The target was the nucleotidyl transferase AbiEii toxin, of a type IV toxin–antitoxin system from Rhodanobacteraceae, possibly one domain of it: MNLFPTTGTAPLLGQTLAACVPELRRRCSDPWAVIGSAAAWLAGADVEVADVDVLTSARDARSLVRHWQGRLLDTAGLKDADRFRSHFARFDFPLPVEVMGDLEVARPEGWRRVHVGATTLVQIDRLSVPIPTLDEQLRLLECFGRPKDRLRAGLLTHLRDAPA

The starting design was a 67-residue minibinder: MDDREFTEDERLTLALLFVRYRALRRQGVSAAEFRGMSPAELRERLLELFREHGPDYWERFLRAAAR

The predicted pose of the binder on its target:
């Protein structure tokens, strides 16, 4: 009997990562990481995961558009274009995979390149998934500054500061 | 005698749920029934619960334990 037919986050996230991570590892020439709600979820935060966000370079984003042509949903939709800009592509996986090449965020002083300094590898069965360290996830959320980013930062701060 | 009782998707789901549970346990979150278990005992018990109840039970348990 197969008990797998569920609508929970873990089955869809697992299927998505298994399908995309090996190709990201093979195809990306530049550093890349899973960021956003999926990275927070993997770190233990109680967040909803509706998609898998991948940060990489513009050249990798363009390469993935060519490689994943049959999965391509959208490249013209800059997510929150007044706040973010990137070489964006959205792909049809069990959870949508959203690739952001050379992501920039609008700051009072102008557009700033989003950079992940330190990552950690989350081992999921045979998959090695790079995510920002907890401190780096908090730094990114502070940089993004949306109301949902502040809520998520609160959840991650609680995890970091929890007693042993 | 079936060491392949889980499909690949089920193994991935279990691996993800285990990753989250270990993160939560590092933060002191654990059900009373799991206290005192060795890592091997814990793994076997979690596999039993997953087999009996499926991943939706696990997600509800982990969400409740995280509160």
């Amino acid at each position: 009997m197969n008990l797998f037919p569920t609508t929970g986050t873990a089955p869809l996230l697992g299927q998505t990562l298994a399908a995309c991570v090996p190709e990201l590892r093979r195809r990306c020439s530049d550093p890349w990481a899973v960021i956003g709600s999926a990275a927070a979820w993997l770190a233990g935060a109680d967040v909803e995961v509706a998609d898998v966000d991948v940060l990489t370079s513009a050249r990798d984003a363009r390469s993935l558009v060519r490689h994943w042509q049959g999965r391509l949903l959208d490249t013209a939709g800059l997510k929150d274009a007044d706040r973010f800009r990137s070489h964006f592509a959205r792909f049809d996986f069990p959870l949508p995979v959203e690739v952001m090449g050379d992501l920039e965020v609008a700051r009072p002083e102008g557009w700033r390149r989003v950079h992940v300094g330190a990552t950690t590898l989350v081992q999921i069965d045979r998959l090695s998934v790079p995510i920002p360290t907890l401190d780096e996830q908090l730094r990114l959320l502070e940089c993004f500054g949306r109301p949902k980013d502040r809520l998520r930062a609160g959840l991650l701060t609680h995890l970091r500061d929890a007693p042993a | 005698m079936d060491d392949r009782e889980f499909t690949e998707d089920e193994r991935l789901t279990l691996a993800l749920l285990f990753v989250r549970y270990r993160a939560l346990r590092r933060q002191g979150v654990s059900a009373a029934e799991f206290r005192g278990m060795s890592p091997a005992e814990l793994r076997e018990r979690l596999l039993e619960l997953f087999r009996e109840h499926g991943p939706d039970y696990w997600e509800r348990f982990l969400r409740a334990a995280a509160r």

The binder's first helix lay across a largely nonpolar site. Binder Leu16 sat among target Ala10, Leu13, Gly14, Trp41 and Ile124, while binder Arg20 hydrogen-bonded to the backbone of target Trp41 and Ala45. From the fourth helix, binder Arg63 formed a salt bridge with target Asp46.

Every structure and outcome here came from computation, and only experiments could confirm them. Each step made substitutions in the reference, meaning the best binder so far, and was compared with it.

## Step 1

We began with glutamine in place of Arg11, leucine in place of Thr13 and leucine in place of Gln27, which were predicted to weaken binding sharply. No reliable pose emerged. Thr13 had rested against target Phe4, Ala10 and Pro11, where leucine may have been too bulky. Gln27 had touched target Leu159, and Arg11 had no steady partner.

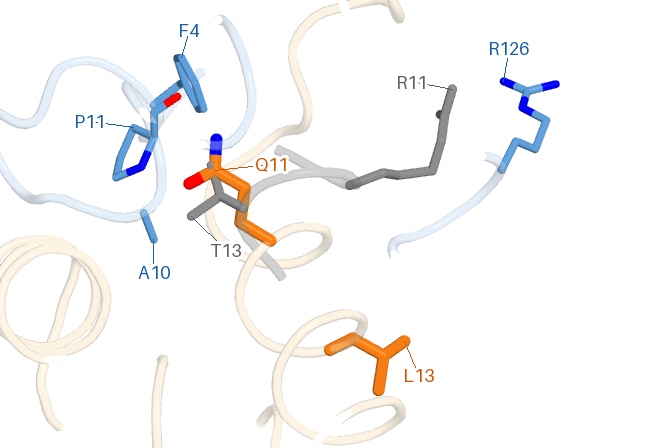
Leucine in place of Thr13 and glutamine in place of Arg11, overlaid on the earlier pose near target Phe4, Ala10, Pro11 and Arg126, with old side chains gray, new ones orange and target residues blue. Dashes in these pictures mark polar contacts in a single prediction; the discussion ignores those that don't recur across predictions.

## Step 2

With glutamate in place of Asp9, phenylalanine in place of Leu16 and asparagine in place of Gln27, the design underperformed badly in silico. Again it could not be placed with confidence. Leu16 had been closely surrounded by the target, so a rigid ring there was a plausible culprit.

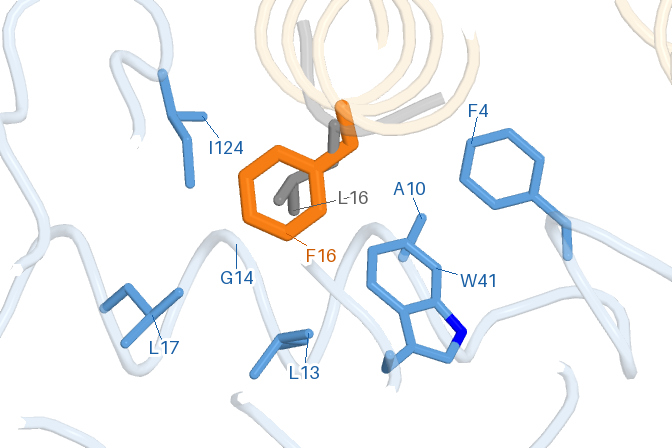
Phenylalanine in place of Leu16, among target Ala10, Leu13, Gly14, Trp41 and Ile124.

## Step 3

Lysine in place of Leu24, alanine in place of Gly36 and leucine in place of Ala65 were predicted to strengthen binding greatly. Leu24 had only grazed target Gly44. Lysine packed against it, hydrogen-bonded to its backbone and formed a salt bridge with target Asp46.

The pose shifted, binder Arg20 took over from Arg63 in pairing with Asp46, and binder Arg26 reached the backbone of target Leu159 and Arg160. Ala36 and Leu65 made no steady contact, so lysine was the likeliest contributor, though it was not tested alone. This design became the reference.

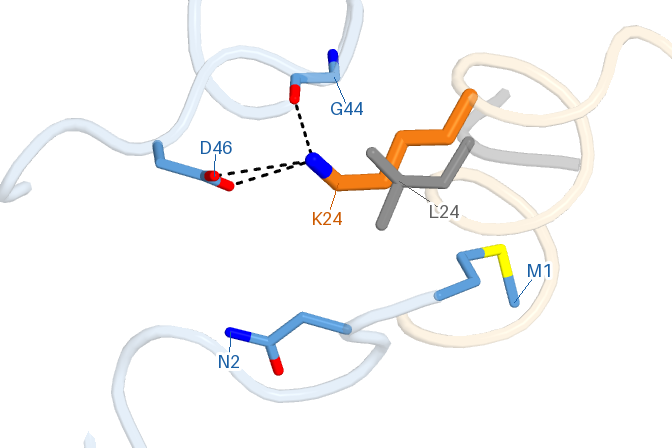
Lysine in place of Leu24, beside target Gly44 and Asp46.

## Step 4

Arginine in place of Val19, glycine in place of Arg26 and aspartate in place of Arg35 were predicted to destabilize the complex severely. Arg19 kept target Val122 but lost Ile124, and Gly26 gave up arginine's backbone hydrogen bonds. In the second helix, Arg35 had hydrogen-bonded to the backbone of target Asp125. Aspartate put a like charge beside that residue, probably repelling it.

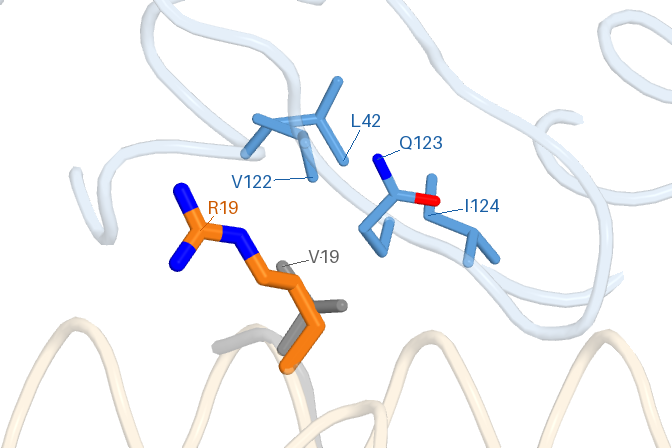
Arginine in place of Val19, near target Val122 and Ile124.

## Step 5

Next came tyrosine in place of Arg11, isoleucine in place of Leu17 and tryptophan in place of His53, and the design underperformed by a wide margin in silico. It had no dependable pose. In the reference, Arg11 now formed a salt bridge with target Asp125, which tyrosine could not supply. The other two positions had little or no contact.

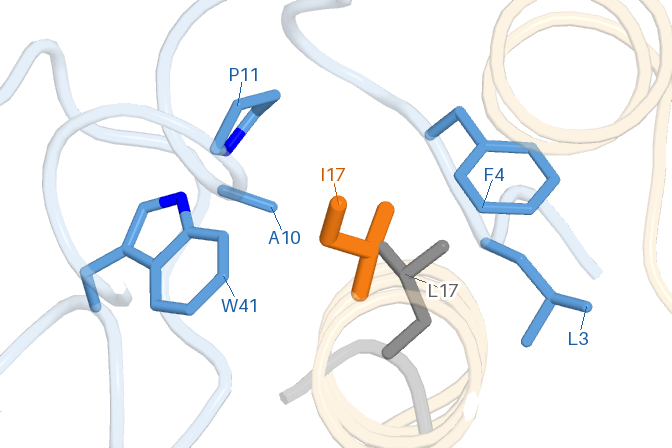
Isoleucine in place of Leu17, overlaid on the earlier pose near target Leu3 and Ala10.

## Step 6

Asparagine in place of Asp9, phenylalanine in place of His53 and tryptophan in place of Tyr57 left predicted binding about the same. Asn9 lay against target Gln15 as aspartate had, suggesting that the charge was dispensable. Neither new ring engaged the target, and we kept the reference.

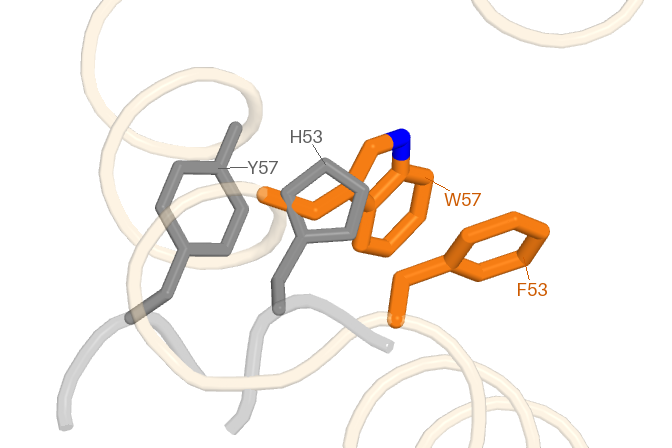
Tryptophan in place of Tyr57 and phenylalanine in place of His53, with the old binder overlaid on the new pose and no target residue close enough to draw.

## Step 7

Serine in place of Asp9, glycine in place of Arg11 and tyrosine in place of Leu16 were predicted to weaken binding drastically. The pose became uncertain. Glycine removed the side chain that paired with target Asp125 and may have loosened the helix, while tyrosine brought bulk and a hydroxyl to leucine's nonpolar seat.

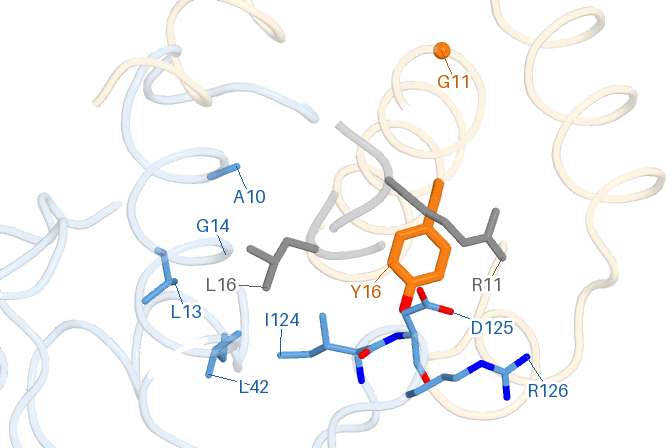
Tyrosine in place of Leu16 and glycine in place of Arg11, overlaid on the earlier pose near target Ala10, Leu13, Ile124 and Asp125.

## Step 8

A design with arginine in place of Leu12, valine in place of Arg26 and leucine in place of Phe61 underperformed in silico. Arg12 kept target Gly14 and added Ala18, but Val26 lost the hydrogen bonds to the target backbone. Binder Arg35 also lost its bond to target Asp125, and binder Asp9 left target Gln15. These losses may have outweighed the added packing.

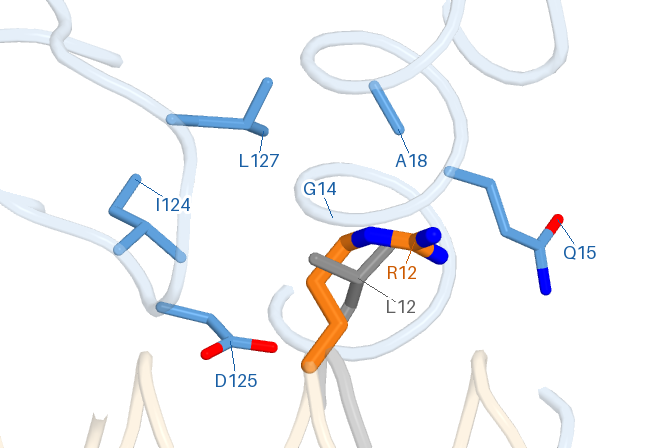
Arginine in place of Leu12, near target Gly14 and Ala18.

## Step 9

Glutamate in place of Asp9, isoleucine in place of Ala31 and tyrosine in place of Phe34 were predicted to destabilize the complex markedly. Glu9 still met target Gln15. But the pose shifted, position 31 left target Gln123, and binder residues 34 and 35 both left target Asp125. The second helix seemingly had little room for larger side chains.

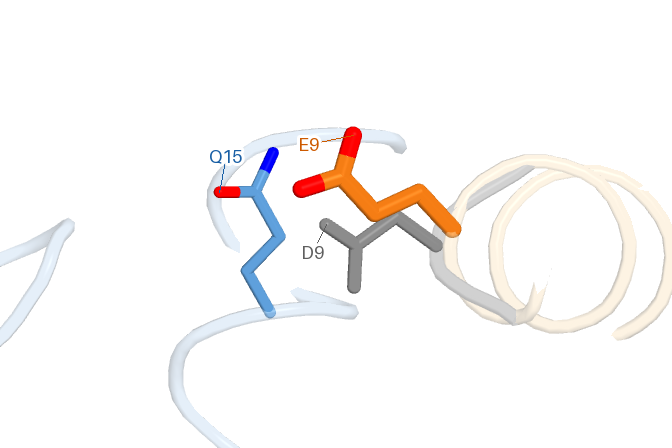
Glutamate in place of Asp9, beside target Gln15.

## Step 10

With phenylalanine in place of Tyr21, proline in place of Val29 and glutamate in place of Arg63, the design far outperformed the reference in silico. None of these positions had a steady target contact before or after. Binder Leu65 gained a backbone hydrogen bond with target Thr9, while binder Arg26 lost its bonds to the target.

The contacts did not really explain the gain, although proline might have stiffened the loop between the first two helices. We carried all three substitutions forward as the new reference.

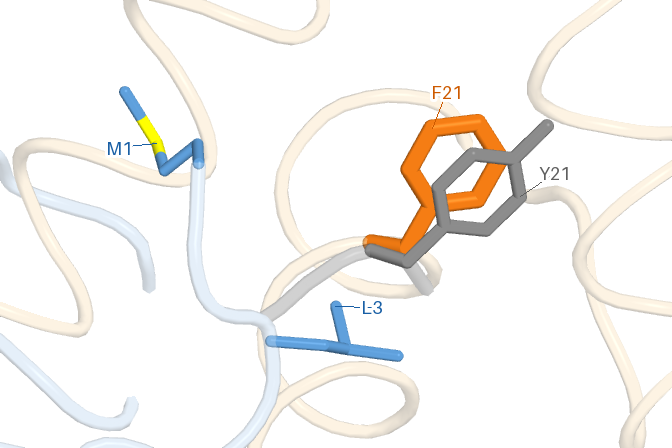
Phenylalanine in place of Tyr21, with target Met1 and Leu3.

## Step 11

Methionine in place of Glu10, isoleucine in place of Leu16 and asparagine in place of Lys24 were predicted to weaken binding substantially. Met10 kept target Phe4, and Ile16 traded target Ala10 for Leu13. Asn24 still hydrogen-bonded to target Gly44, but neither it nor binder Arg20 paired with target Asp46. That loss of charge pairing was a likely cost.

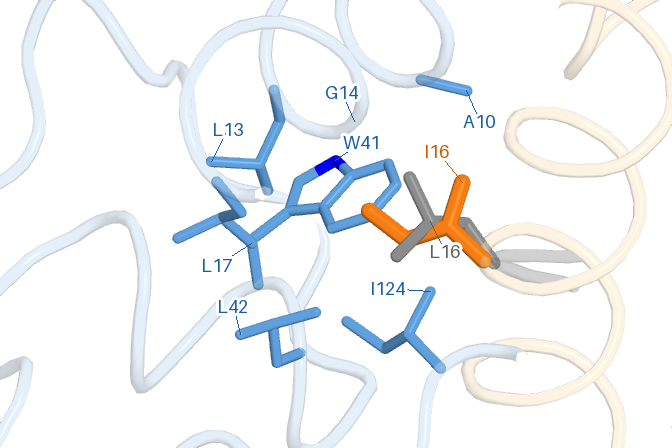
Isoleucine in place of Leu16, among target Ala10, Leu13, Trp41 and Ile124.

## Step 12

Glutamate in place of Asp9, isoleucine in place of Lys24 and leucine in place of Ala31 gave a design that underperformed heavily in silico. Ile24 packed against target Gly44 without lysine's polar bonds, and binder Arg20 again lost target Asp46. Leu31 reached target Asp125, but binder Arg35 stopped packing there. Nonpolar contact appeared a poor exchange for the salt bridges.

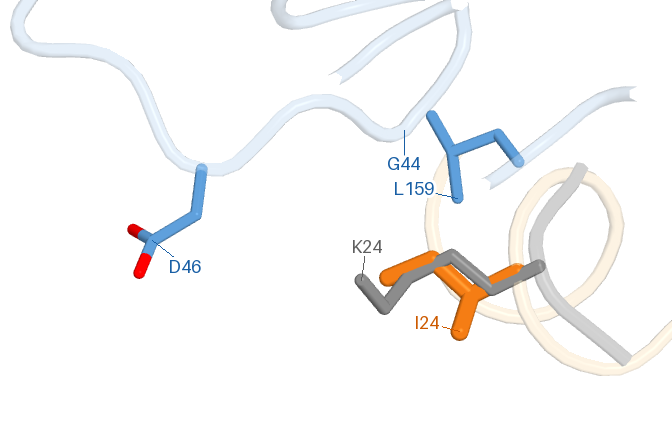
Isoleucine in place of Lys24, near target Gly44 and Asp46.

## Step 13

For methionine in place of Leu16, leucine in place of Ala23 and tyrosine in place of Lys24, the prediction was a much less stable complex. Met16 touched more of the target, and Leu23 kept target Ala43. Tyr24 turned toward target Ala43 and Leu134, abandoning Gly44 and Asp46, while binder Leu62 lost target Met1 and Leu3. Broader packing at position 16 apparently could not compensate.

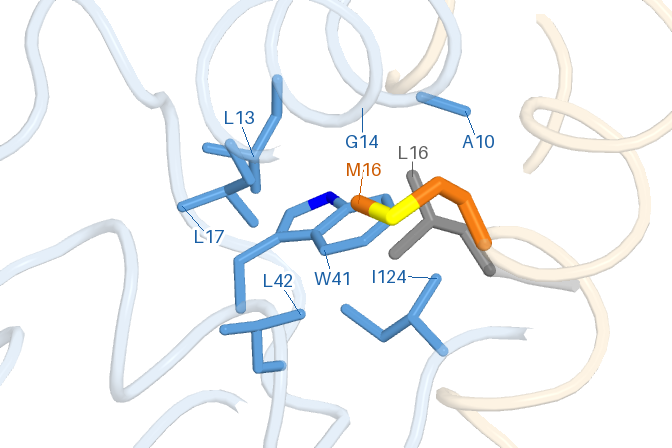
Methionine in place of Leu16, among target Ala10, Leu13, Trp41, Leu42 and Ile124.

## Step 14

Arginine in place of Lys24, tyrosine in place of Leu62 and glutamate in place of Ala64 were predicted to weaken binding considerably. Despite its positive charge, Arg24 held only target Gly44 and missed Asp46. Tyr62 lost target Met1, and binder Leu65 lost its backbone hydrogen bonds with target Thr9 and Ala10. Either region could have been responsible.

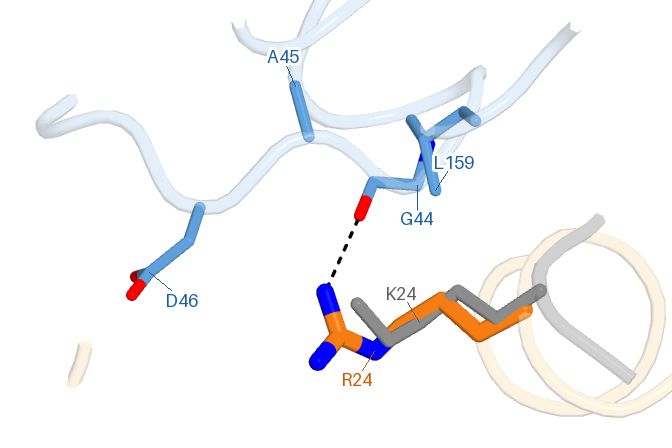
Arginine in place of Lys24, near target Gly44 and Asp46.

## Step 15

Glutamate in place of Arg11, valine in place of Thr13 and tryptophan in place of Leu65 underperformed severely in silico. No trustworthy pose was found. Glutamate reversed the charge facing target Asp125, and tryptophan may have been too large for leucine's spot against target Ala10 and Trp41.

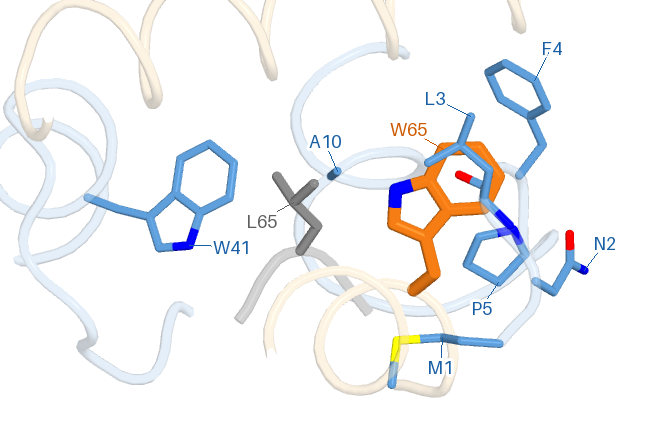
Tryptophan in place of Leu65, overlaid on the earlier pose near target Pro5, Ala10 and Trp41.

## Step 16

Asparagine in place of both Arg26 and Phe34, with glutamine in place of Glu59, was predicted to destabilize the complex strongly. Gln59 picked up target Met1, and position 26 remained free. Asn34 lost the ring's packing against target Asp125, and binder Arg11 lost its salt bridge there, hinting that phenylalanine had supported that pairing.

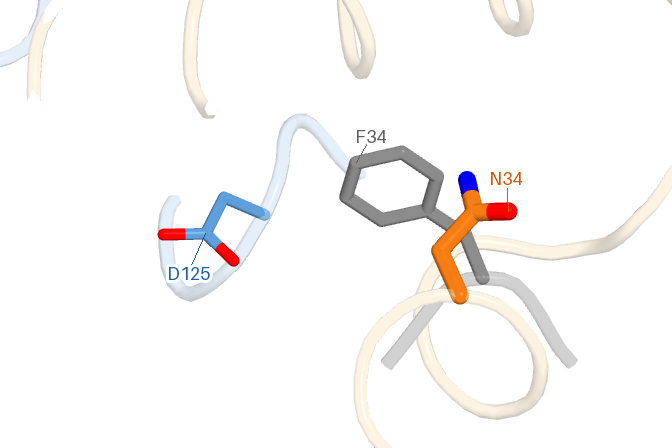
Asparagine in place of Phe34, near target Asp125.

## Step 17

We then saw tyrosine in place of Asp9 and isoleucine in place of both Glu59 and Ala66, with much weaker predicted binding. Tyr9 gained hydrogen bonds to the backbone of target Phe4, Pro5 and Thr6. However, binder Leu62 lost target Met1, and binder Leu65 lost its bond to target Thr9 and its packing against Ala10. Tyrosine's gains may have come at the fourth helix's expense.

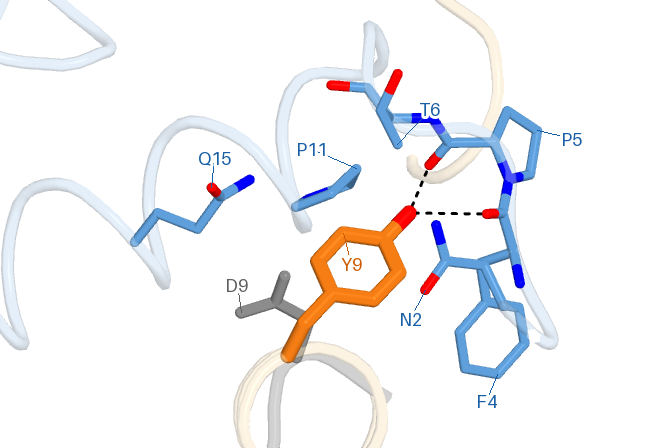
Tyrosine in place of Asp9, near target Phe4, Pro5, Thr6, Pro11 and Gln15.

## Step 18

Alanine in place of Arg25, glutamine in place of Leu62 and leucine in place of Ala64 were predicted to weaken binding. Positions 25 and 64 lost only glancing contacts. Polar Gln62 let go of target Met1 and Leu3, and binder Leu65 lost its backbone bond with target Ala10, suggesting that Leu62 had helped seat the fourth helix.

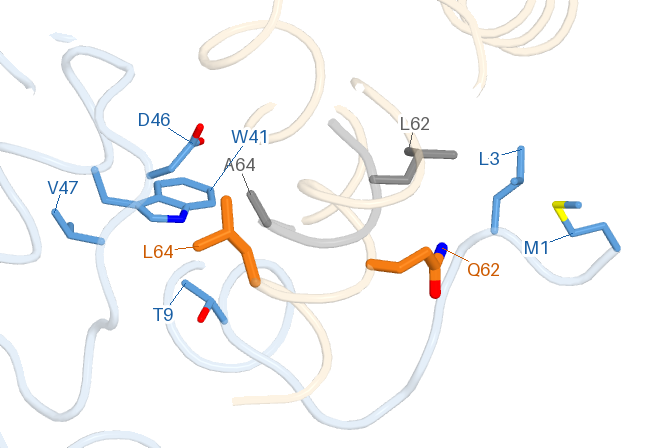
Leucine in place of Ala64 and glutamine in place of Leu62, near target Met1, Leu3, Thr9 and Trp41.

## Step 19

With serine in place of Asp9, glutamine in place of Ala66 and threonine in place of Arg67, the design greatly underperformed in silico. Ser9 only brushed target Gln15, and binder Val19 lost target Ile124, though Thr67 gained a backbone hydrogen bond to target Thr9. These small changes did not readily account for so large a drop.

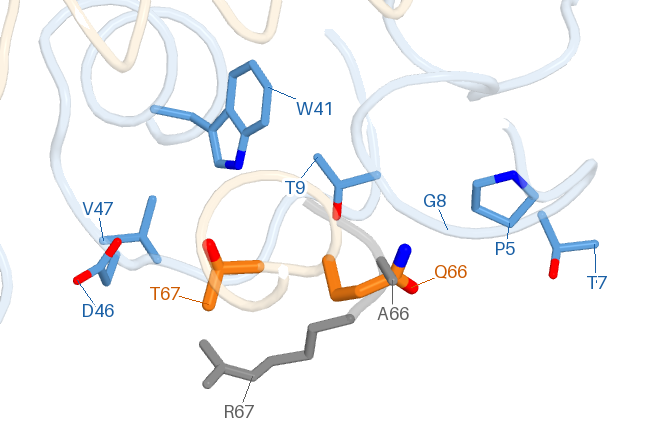
Threonine in place of Arg67 and glutamine in place of Ala66, with the old binder overlaid on the new pose near target Pro5, Gly8 and Thr9.

## What the predictions favored

The best design came from step 10 and carried Phe21, Lys24, Pro29, Ala36, Glu63 and Leu65. It far outperformed the starting binder in silico, with a confidently predicted interface.

Its sequence was: MDDREFTEDERLTLALLFVRFRAKRRQGPSAAEFRAMSPAELRERLLELFREHGPDYWERFLEALAR

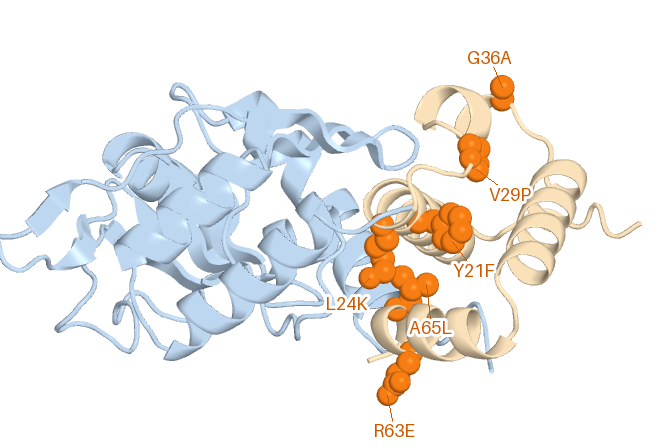
The final complex, with the target pale blue, the binder pale orange and side chains that differ from the start as orange spheres.

Substitutions always came in groups, so each preference was an inference. The predictions favored a compact nonpolar center on the first helix: binder Leu16 against target Ala10, Trp41 and Ile124, Val19 against target Val122 and Ile124, and Ala23 against target Ala43.

They favored positive charge on either side. Binder Arg20 and Lys24 paired with target Asp46 and bonded to the nearby backbone, and no replacement for lysine kept its salt bridge, even arginine. Around target Asp125, the preferred binder residues were Arg11 and Arg35, with an aromatic Phe34 and a small Ala31 alongside. On the fourth helix, nonpolar Leu62 covered target Met1 and Leu3, while Leu65 packed against target Ala10 and Trp41 and bonded backbone to backbone with Thr9 and Ala10.

The predictions argued against rings at binder position 16, negative charge facing target Asp125, and larger or polar residues at binder positions 62 and 65. Above all, they discouraged gaining new contacts at the price of the salt bridges or the seating of the fourth helix.